Engineer: The target is a RelE/ParE family toxin from an unclassified Rhizobium: MKLAVKPAARDDMLLQLSYLAERGGEELGLRFLHAAEQSFVRLLEYPNSGTPTTFGNSKLAGIRSWPVPGFEDIRAYYTVENGSVTILRVLHGRRNVVGILGGN

The starting binder is a nanobody: EVQLVESGGGLVQAGGSLRLSCAASGFTISDTIIYWYRQAPGKEREWVAAISALGITFYADSVKGRFTISRDNSKNTVYLQMNSLKPEDTAVYYCNVIRFFNIYSYKRYWGQGTQVTVSS

Here is the predicted structure of the unmutated complex.
């Protein structure tokens, strides 16, 4: 299994890291980054562990989500294709996730 | 003994390039997060770039598109490729390594720094 992290997901992670570091100190941001990466390692081993995203939207077909341990309001959104796990976004649950993932 | 040694700094004209190296000894970098920071005279130390254990890269807005962080675990070394350098990039550049022992326990290590001077 190979890991791919889309540019938008890297930007999402930096925003979350920066937000957490500003609010709770650098150590909180570091714990988030570490926990997010441990989530990606688990998804490489068990790619279908994530919750399927809304099936009523054809643009979201095949997308799964997985919470970041210890930061459960933050979820990684990903797909699994041809031996690769692709992290599309890393979003807080208060965001408009359906609109964001749908490309609107 | 844990040691981080930065190298590759120097004097370069604006628009030029430099490649910084951070060589680690006393531990392996394979499960570490690595940061580059810089500090200009009279200013606070500022974050520049980071690379995670899985190779995910992050950049400060001021350097995005011009700097590239990379790691070579087989050489126990991290690199910062700096292109399109500006006088504002003049600073001492520090390698900073975060070594995790578990999800709650980590240690931070700093190198001694390497000087980068960009002349106009």
């Amino acid at each position: 299994m190979k890991l791919a992290v889309k540019p938008a997901a890297r930007d999402d992670m930096l925003l979350q890291l920066s937000y957490l570091a500003e609010r709770g100190g650098e150590e909180l941001g570091l714990r988030f980054l570490h926990a997010a990466e441990q989530s990606f390692v688990r998804l490489l081993e068990y790619p279908n562990s994530g919750t399927p995203t809304t099936f009523g939207n054809s643009k979201l077909a095949g997308i799964r989500s997985w919470p970041v341990p210890g930061f459960e309001d933050i979820r990684a959104y990903y797909t699994v294709e041809n031996g690769s796990v692709t992290i599309l976004r890393v979003l807080h649950g208060r965001r408009n996730v359906v609109g964001i993932l749908g490309g609107n | 003994e844990v040691q981080l040694v930065e190298s590759g700094g120097g004097l370069v004209q604006a628009g030029g390039s430099l490649r910084l190296s951070c060589a680690a000894s006393g531990f392996t970098i394979s499960d570490t997060i690595i940061y580059w920071y810089r500090q200009a005279p009279g200013k606070e130390r500022e974050w520049v770039a980071a690379i995670s254990a899985l190779g995910i890269t992050f950049y400060a807005d001021s350097v995005k598109g011009r700097f590239t962080i990379s790691r070579d675990n087989s050489k126990n070394t991290v690199y910062l490729q700096m292109n399109s350098l500006k006088p504002e990039d003049t600073a001492v550049y520090y390698c900073n390594v975060i070594r995790f022992f578990n999800i709650y326990s980590y240690k931070r290590y700093w190198g001694q720094g390497t000087q980068v001077t960009v002349s106009s």

Where do they meet?

Analyst: On a largely helical face of the target. The binder's CDR2 reaches target Arg10, Met13, Leu14, Glu37 and Phe40, CDR1 rests on Leu30 and Leu33, and CDR3 meets Glu26, Glu27, Leu30 and His34. Numbering is sequential along each chain, with no antibody scheme. Every structure and binding effect here is a computed estimate, not a measurement.

Engineer: The starting design is the current lead, and all replacements are in the binder. Does binding get worse or better with isoleucine 33 to tyrosine and serine 52 to glutamate?

Analyst: Much worse, the prediction says. In the lead, Ile33 packs against target Leu33 and Ser52 hydrogen-bonds to target Glu37. The new design has no reliable pose. Glutamate could repel Glu37, and tyrosine may be too bulky.

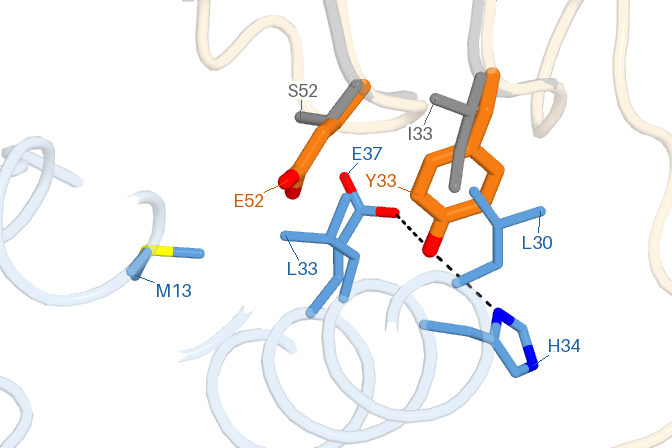
Isoleucine 33 to tyrosine and serine 52 to glutamate near target Leu33 and Glu37, with old side chains gray, new ones orange and target residues blue. Throughout, dashed lines are the polar contacts of just the one model drawn; the text counts only contacts that most of the models share.

Engineer: With glycine 55 to arginine and isoleucine 56 to arginine, is binding tightened or loosened?

Analyst: Greatly loosened, by the look of the model, which finds no convincing placement. Gly55 has no steady contact, but Ile56 lies against target Val5, Arg10 and Phe40. Added positive charge probably suits neither the greasy residues nor Arg10.

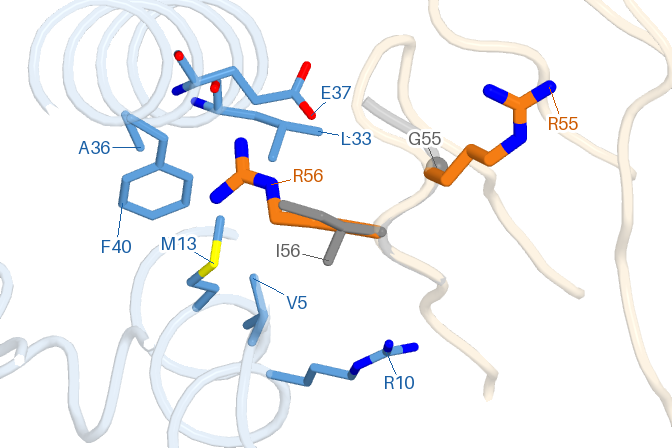
Glycine 55 to arginine and isoleucine 56 to arginine, overlaid on the earlier pose near target Val5, Arg10 and Phe40.

Engineer: Do phenylalanine 58 to tyrosine, isoleucine 103 to tryptophan and tyrosine 106 to lysine favour binding or disfavour it?

Analyst: They are predicted to disfavour it strongly. Phe58 covers target Met13, Leu14 and Leu33, Ile103 meets target His34, and Tyr106 lies on target Glu27 and Leu30, hydrogen-bonding to the glutamate. The new pose is uncertain. Losing the ring at 106 may matter, but so may the added bulk elsewhere.

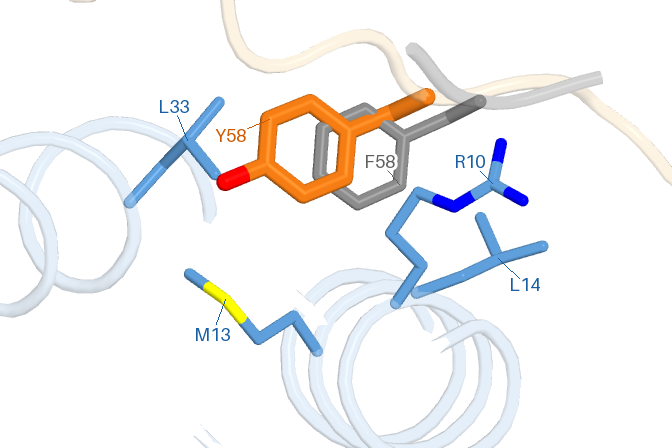
Phenylalanine 58 to tyrosine beside target Met13, Leu14 and Leu33.

Engineer: How do isoleucine 98 to leucine and arginine 108 to tyrosine change affinity?

Analyst: They lower predicted affinity sharply, leaving no dependable pose. Ile98 packs against target Leu30, and Arg108 forms a salt bridge with target Glu26. Tyrosine cannot supply that charge, though leucine's different branching could also hurt.

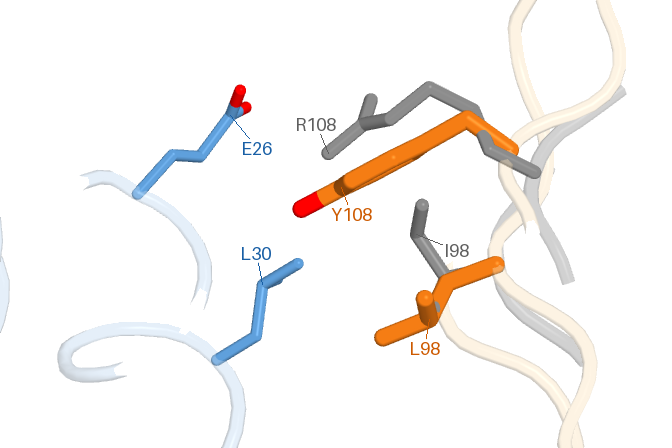
Isoleucine 98 to leucine and arginine 108 to tyrosine, overlaid on the earlier pose near target Glu26 and Leu30.

Engineer: Is binding worse or better with tyrosine 35 to phenylalanine, leucine 54 to asparagine and tyrosine 59 to phenylalanine?

Analyst: Far worse, most likely, as the model cannot settle on a pose. Tyr35 rests on target Leu30, while Tyr59 only grazes target Leu14. Leu54 nestles against target Glu37, Phe40 and Val41, so putting a polar amide in that mostly greasy spot is my main suspect.

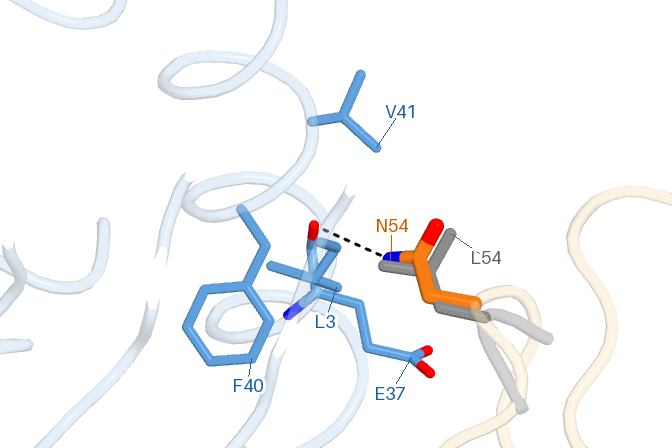
Leucine 54 to asparagine near target Glu37, Phe40 and Val41.

Engineer: Do serine 52 to arginine and arginine 108 to histidine tighten or loosen binding?

Analyst: They loosen it greatly in the prediction, and the placement becomes unreliable. Arginine might seem a good partner for target Glu37, but it may not fit where little Ser52 bonds. Histidine, shorter and mostly neutral, is a poor substitute in Arg108's salt bridge to target Glu26.

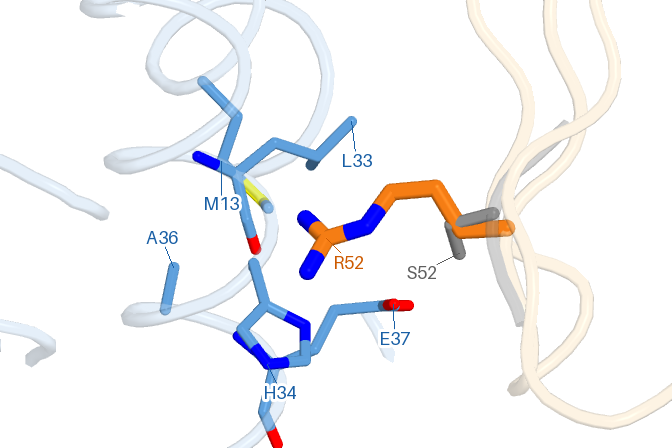
Serine 52 to arginine, overlaid on the earlier pose near target Leu33 and Glu37.

Engineer: Is binding favoured or disfavoured by alanine 53 to leucine and phenylalanine 100 to aspartate?

Analyst: Heavily disfavoured, the model suggests, with no trustworthy pose. Ala53 bonds to target Glu37 through its backbone, which a larger side chain might disturb. Phe100 covers target Leu30 and His34, where aspartate would trade a broad nonpolar face for a charge.

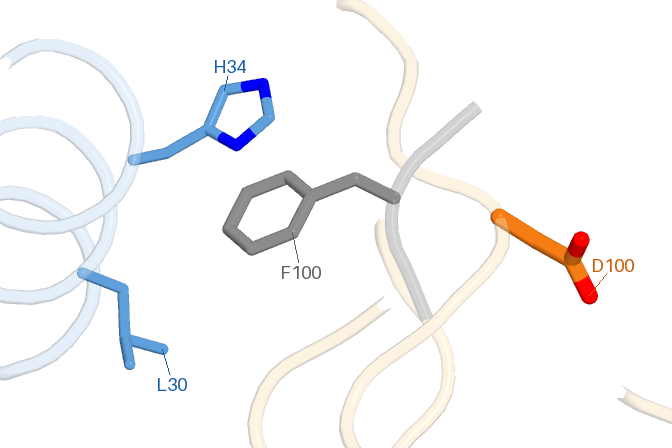
Phenylalanine 100 to aspartate, overlaid on the earlier pose near target Leu30 and His34.

Engineer: What do phenylalanine 101 to valine and isoleucine 103 to serine do to affinity?

Analyst: They raise predicted affinity, and this design becomes the current lead. Position 101 has no steady contact either way. Ile103 packs against target His34, whereas Ser103 only brushes target Arg31 and His34. The contacts don't explain the gain, though smaller side chains may let CDR3 settle better.

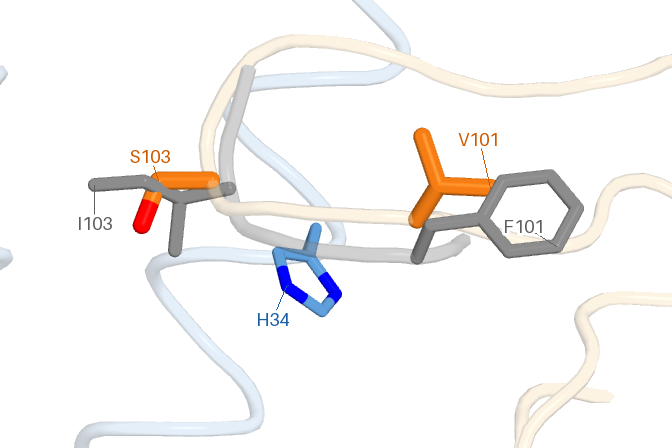
Phenylalanine 101 to valine and isoleucine 103 to serine, with target His34.

Engineer: Does binding get worse or better with serine 105 to asparagine and tyrosine 106 to phenylalanine?

Analyst: Better, according to the prediction, so both replacements carry into the current lead. Position 105 stays without a steady contact, and Phe106 lies on target Glu27 and Leu30 just as tyrosine does. Tyrosine's hydrogen bond is already absent after the previous change, so its hydroxyl may be dispensable. The source of the gain is unclear.

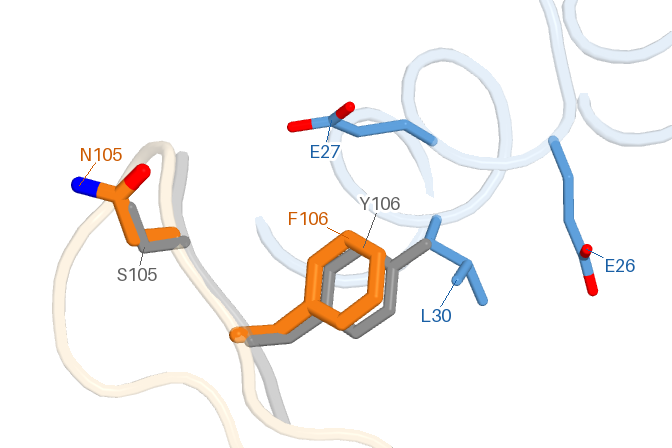
Serine 105 to asparagine and tyrosine 106 to phenylalanine, with target Glu27 and Leu30.

Engineer: With alanine 53 to asparagine and phenylalanine 100 to asparagine, is binding tightened or loosened?

Analyst: Much loosened, by the look of the model, and no clear pose emerges. Phe100 now spans target Leu30, Arg31 and His34, a surface that a small amide probably cannot cover. Asn53 may also upset the backbone bond to target Glu37.

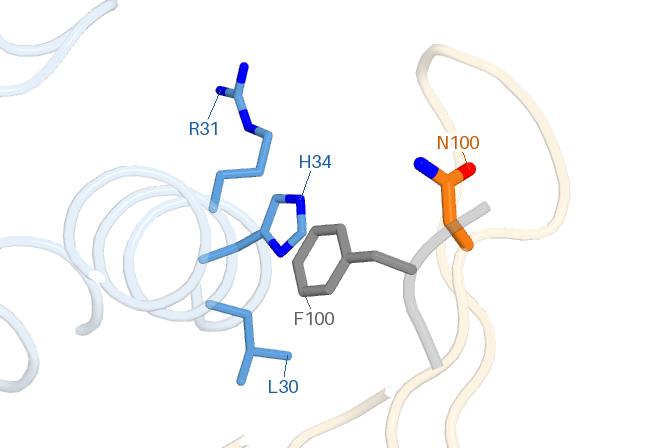
Phenylalanine 100 to asparagine, overlaid on the earlier pose near target Leu30, Arg31 and His34.

Engineer: Do phenylalanine 58 to leucine and tyrosine 59 to lysine favour binding or disfavour it?

Analyst: They disfavour it strongly in the prediction. Phe58 in this lead reaches target Arg10, Met13 and Leu33, but Leu58 meets target Leu14 instead, and binder Leu54 loses target Phe40. Position 59 skims target Leu14 either way. Leucine may fill the ring's space poorly.

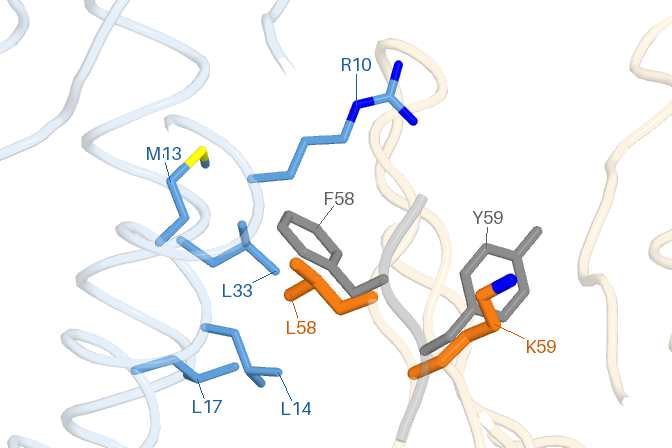
Phenylalanine 58 to leucine and tyrosine 59 to lysine, with target Arg10, Met13, Leu14 and Leu33.

Engineer: How does affinity change when phenylalanine 58 to leucine comes with alanine 53 to valine?

Analyst: It is predicted to fall. Val53 keeps the backbone bond to target Glu37. Leu58 retains target Arg10 but gives up Met13 and Leu33, and binder Thr57 loses its hydrogen bond to that arginine. Both designs with Leu58 lose ground, which casts suspicion on it without isolating it.

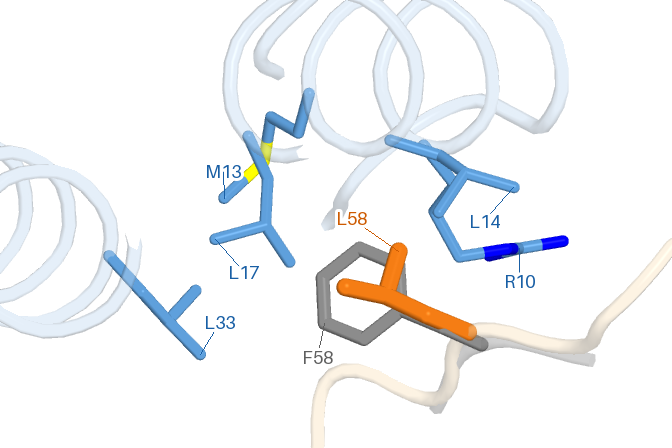
Phenylalanine 58 to leucine near target Arg10, Met13 and Leu33.

Engineer: Is binding worse or better with aspartate 31 to glycine, phenylalanine 58 to arginine and arginine 99 to lysine?

Analyst: Better, the model expects, making this the current lead. Positions 31 and 99 have no steady contact before or after. Arg58 leaves the ring's partners and lies along target Leu14 and Leu17, plausibly using its long hydrocarbon stem. Binder Ile33 gains target Leu30, and binder Ile56 gains target Leu14.

There are losses too: binder Tyr37's hydrogen bond to target Glu26, binder Trp47's contact with target Leu14, and binder Leu54's with target Val41. No single replacement can take the credit.

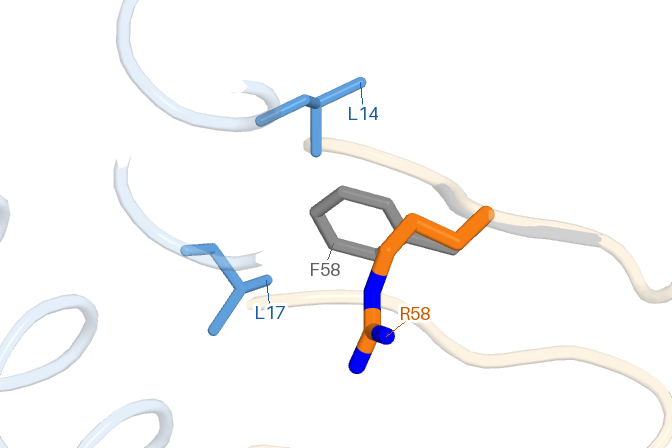
Phenylalanine 58 to arginine beside target Leu14 and Leu17, with the old binder laid onto the new pose.

Engineer: Do isoleucine 98 to aspartate and phenylalanine 106 to leucine tighten or loosen binding?

Analyst: They loosen predicted binding, and the binder shifts. Both positions leave target Leu30, and 106 also leaves target Glu27. Asp98 makes a backbone hydrogen bond to target His34, which Leu106 just brushes. Binder Trp47 picks up target Glu26 and Leu30, while binder Leu54 loses target Leu3 and binder Ile56 loses target Arg10. The new contacts apparently don't repay the old.

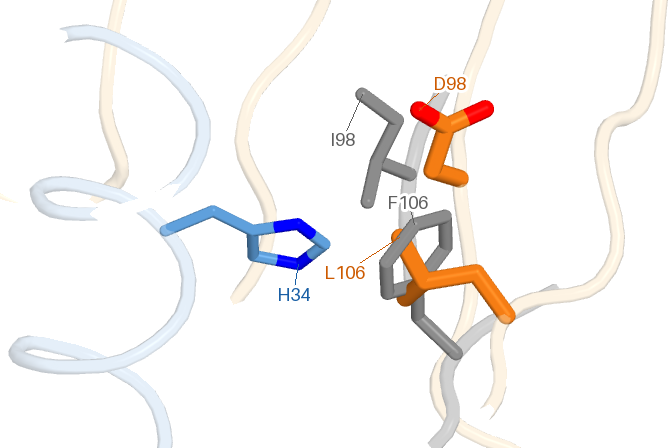
Isoleucine 98 to aspartate and phenylalanine 106 to leucine near target His34, with the old binder laid onto the new pose.

Engineer: Does pairing arginine 58 to lysine with phenylalanine 106 to leucine favour or disfavour binding?

Analyst: It strongly disfavours it in the model, which offers no reliable pose. Lysine keeps the charge but may not match arginine's fit along target Leu14 and Leu17. Leucine lacks the flat ring that lies over target Glu27 and Leu30.

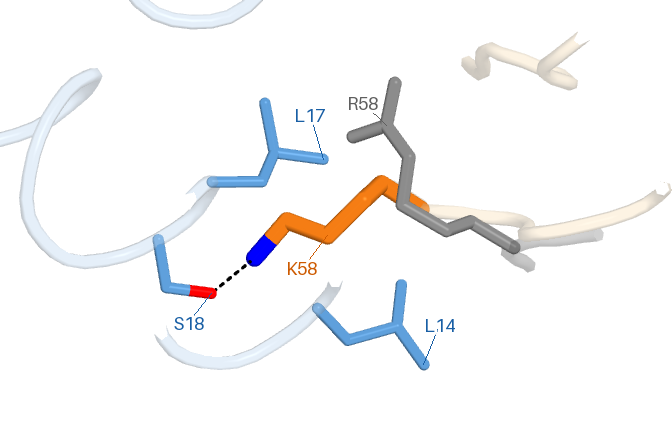
Arginine 58 to lysine beside target Leu14 and Leu17.

Engineer: How do tyrosine 35 to aspartate and tyrosine 104 to asparagine change affinity?

Analyst: They lower predicted affinity greatly. Tyr35 rests on target Leu30, whereas Asp35 puts a negative charge near target Glu26. Tyr104 packs against target Arg31, which Asn104 hardly reaches. Repulsion and lost ring contacts could both contribute.

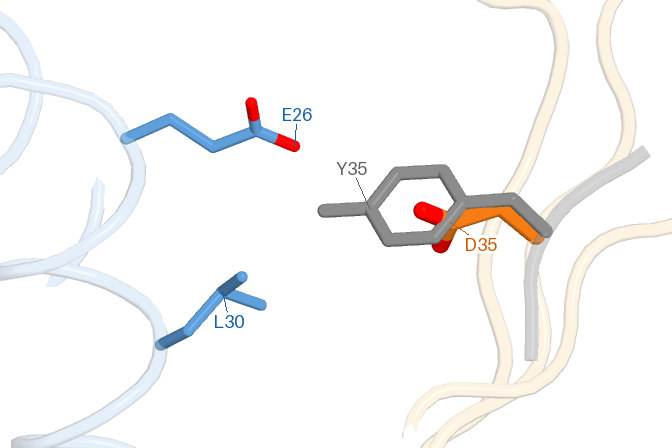
Tyrosine 35 to aspartate near target Glu26 and Leu30.

Engineer: Does binding get worse or better with phenylalanine 100 to valine and serine 103 to isoleucine?

Analyst: Far worse, most likely, with no credible pose. Valine is nonpolar but probably too short to span target Leu30, Arg31 and His34 as Phe100 does. Ser103 only grazes target Arg31, and restoring isoleucine undoes part of an earlier favourable pair.

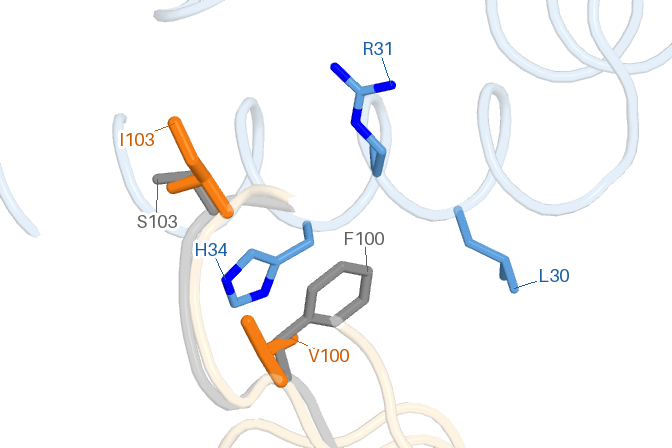
Phenylalanine 100 to valine and serine 103 to isoleucine, overlaid on the earlier pose near target Leu30, Arg31 and His34.

Engineer: With asparagine 102 to serine and phenylalanine 106 to leucine, is binding tightened or loosened?

Analyst: Greatly loosened, the prediction suggests, and the placement is uncertain. Asn102 scarcely meets target His34, so losing the ring over target Glu27 and Leu30 looks the likelier cause. Every design with Leu106 fares worse, though it never appears alone.

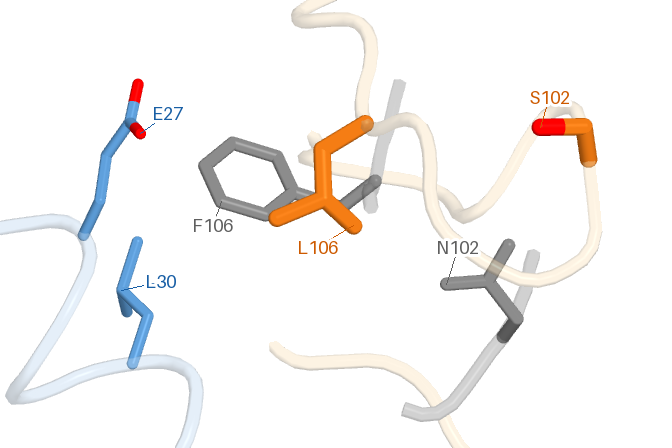
Asparagine 102 to serine and phenylalanine 106 to leucine, overlaid on the earlier pose with target Glu27 and Leu30.

Engineer: Do alanine 53 to leucine, leucine 54 to threonine and arginine 108 to phenylalanine favour binding or disfavour it?

Analyst: They are predicted to disfavour it heavily, without a dependable pose. The backbones of Ala53 and Leu54 bond to target Glu37, and Leu54 also packs against target Leu3 and Phe40. Threonine offers less nonpolar surface, Leu53 may crowd the loop, and phenylalanine cannot form the salt bridge to target Glu26.

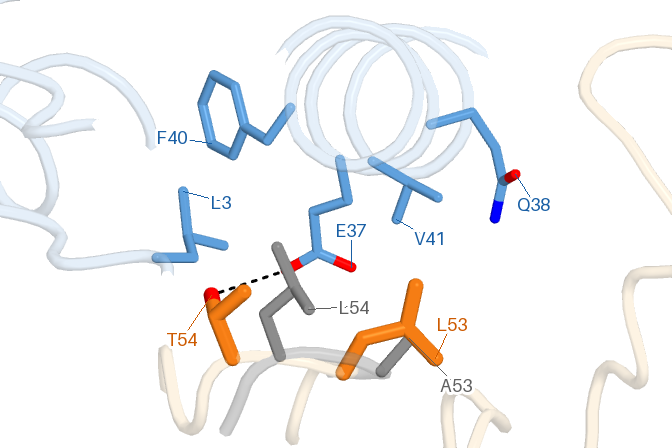
Alanine 53 to leucine and leucine 54 to threonine near target Leu3, Glu37 and Phe40.

Engineer: Which design is best overall?

Analyst: The current lead, carrying Gly31, Arg58, Lys99, Val101, Ser103, Asn105 and Phe106. Its modelled interface is confident, and its predicted binding is far better than the start's. Its sequence is: EVQLVESGGGLVQAGGSLRLSCAASGFTISGTIIYWYRQAPGKEREWVAAISALGITRYADSVKGRFTISRDNSKNTVYLQMNSLKPEDTAVYYCNVIKFVNSYNFKRYWGQGTQVTVSS

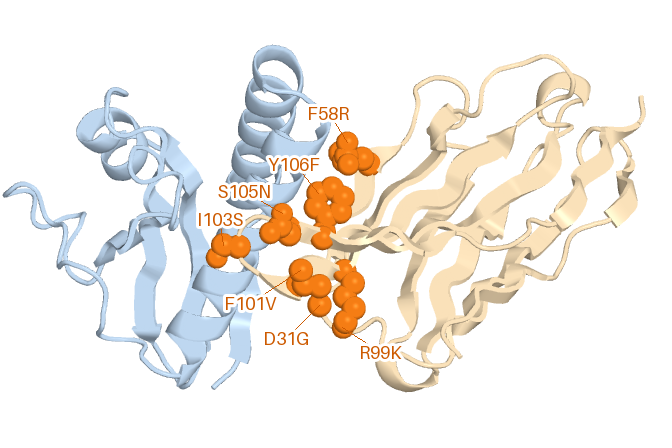
The whole final complex, with the target pale blue, the binder pale orange and side chains that differ from the start as orange spheres.

Engineer: What does this target want from a binder?

Analyst: The predictions favour nonpolar cover around target Leu30, supplied by binder Ile33, Tyr35, Ile98, Phe100 and Phe106, with Tyr104 against target Arg31. In CDR2 they favour Leu54 on target Leu3 and Phe40, Ile56 on target Arg10, Met13 and Leu14, and Arg58 along target Leu14 and Leu17.

The polar anchors are target Glu37, held by the small Ser52 and the backbones of binder 53 and 54, and target Glu26, paired with binder Arg108. Smaller side chains suit binder 101 and 103.

The predictions argue against enlarging binder 52 or 53, making 54 polar, dropping the rings at 100 or 106, removing the charge at 108, or placing an acid near the target's glutamates. Since the replacements come in groups, each preference remains an inference.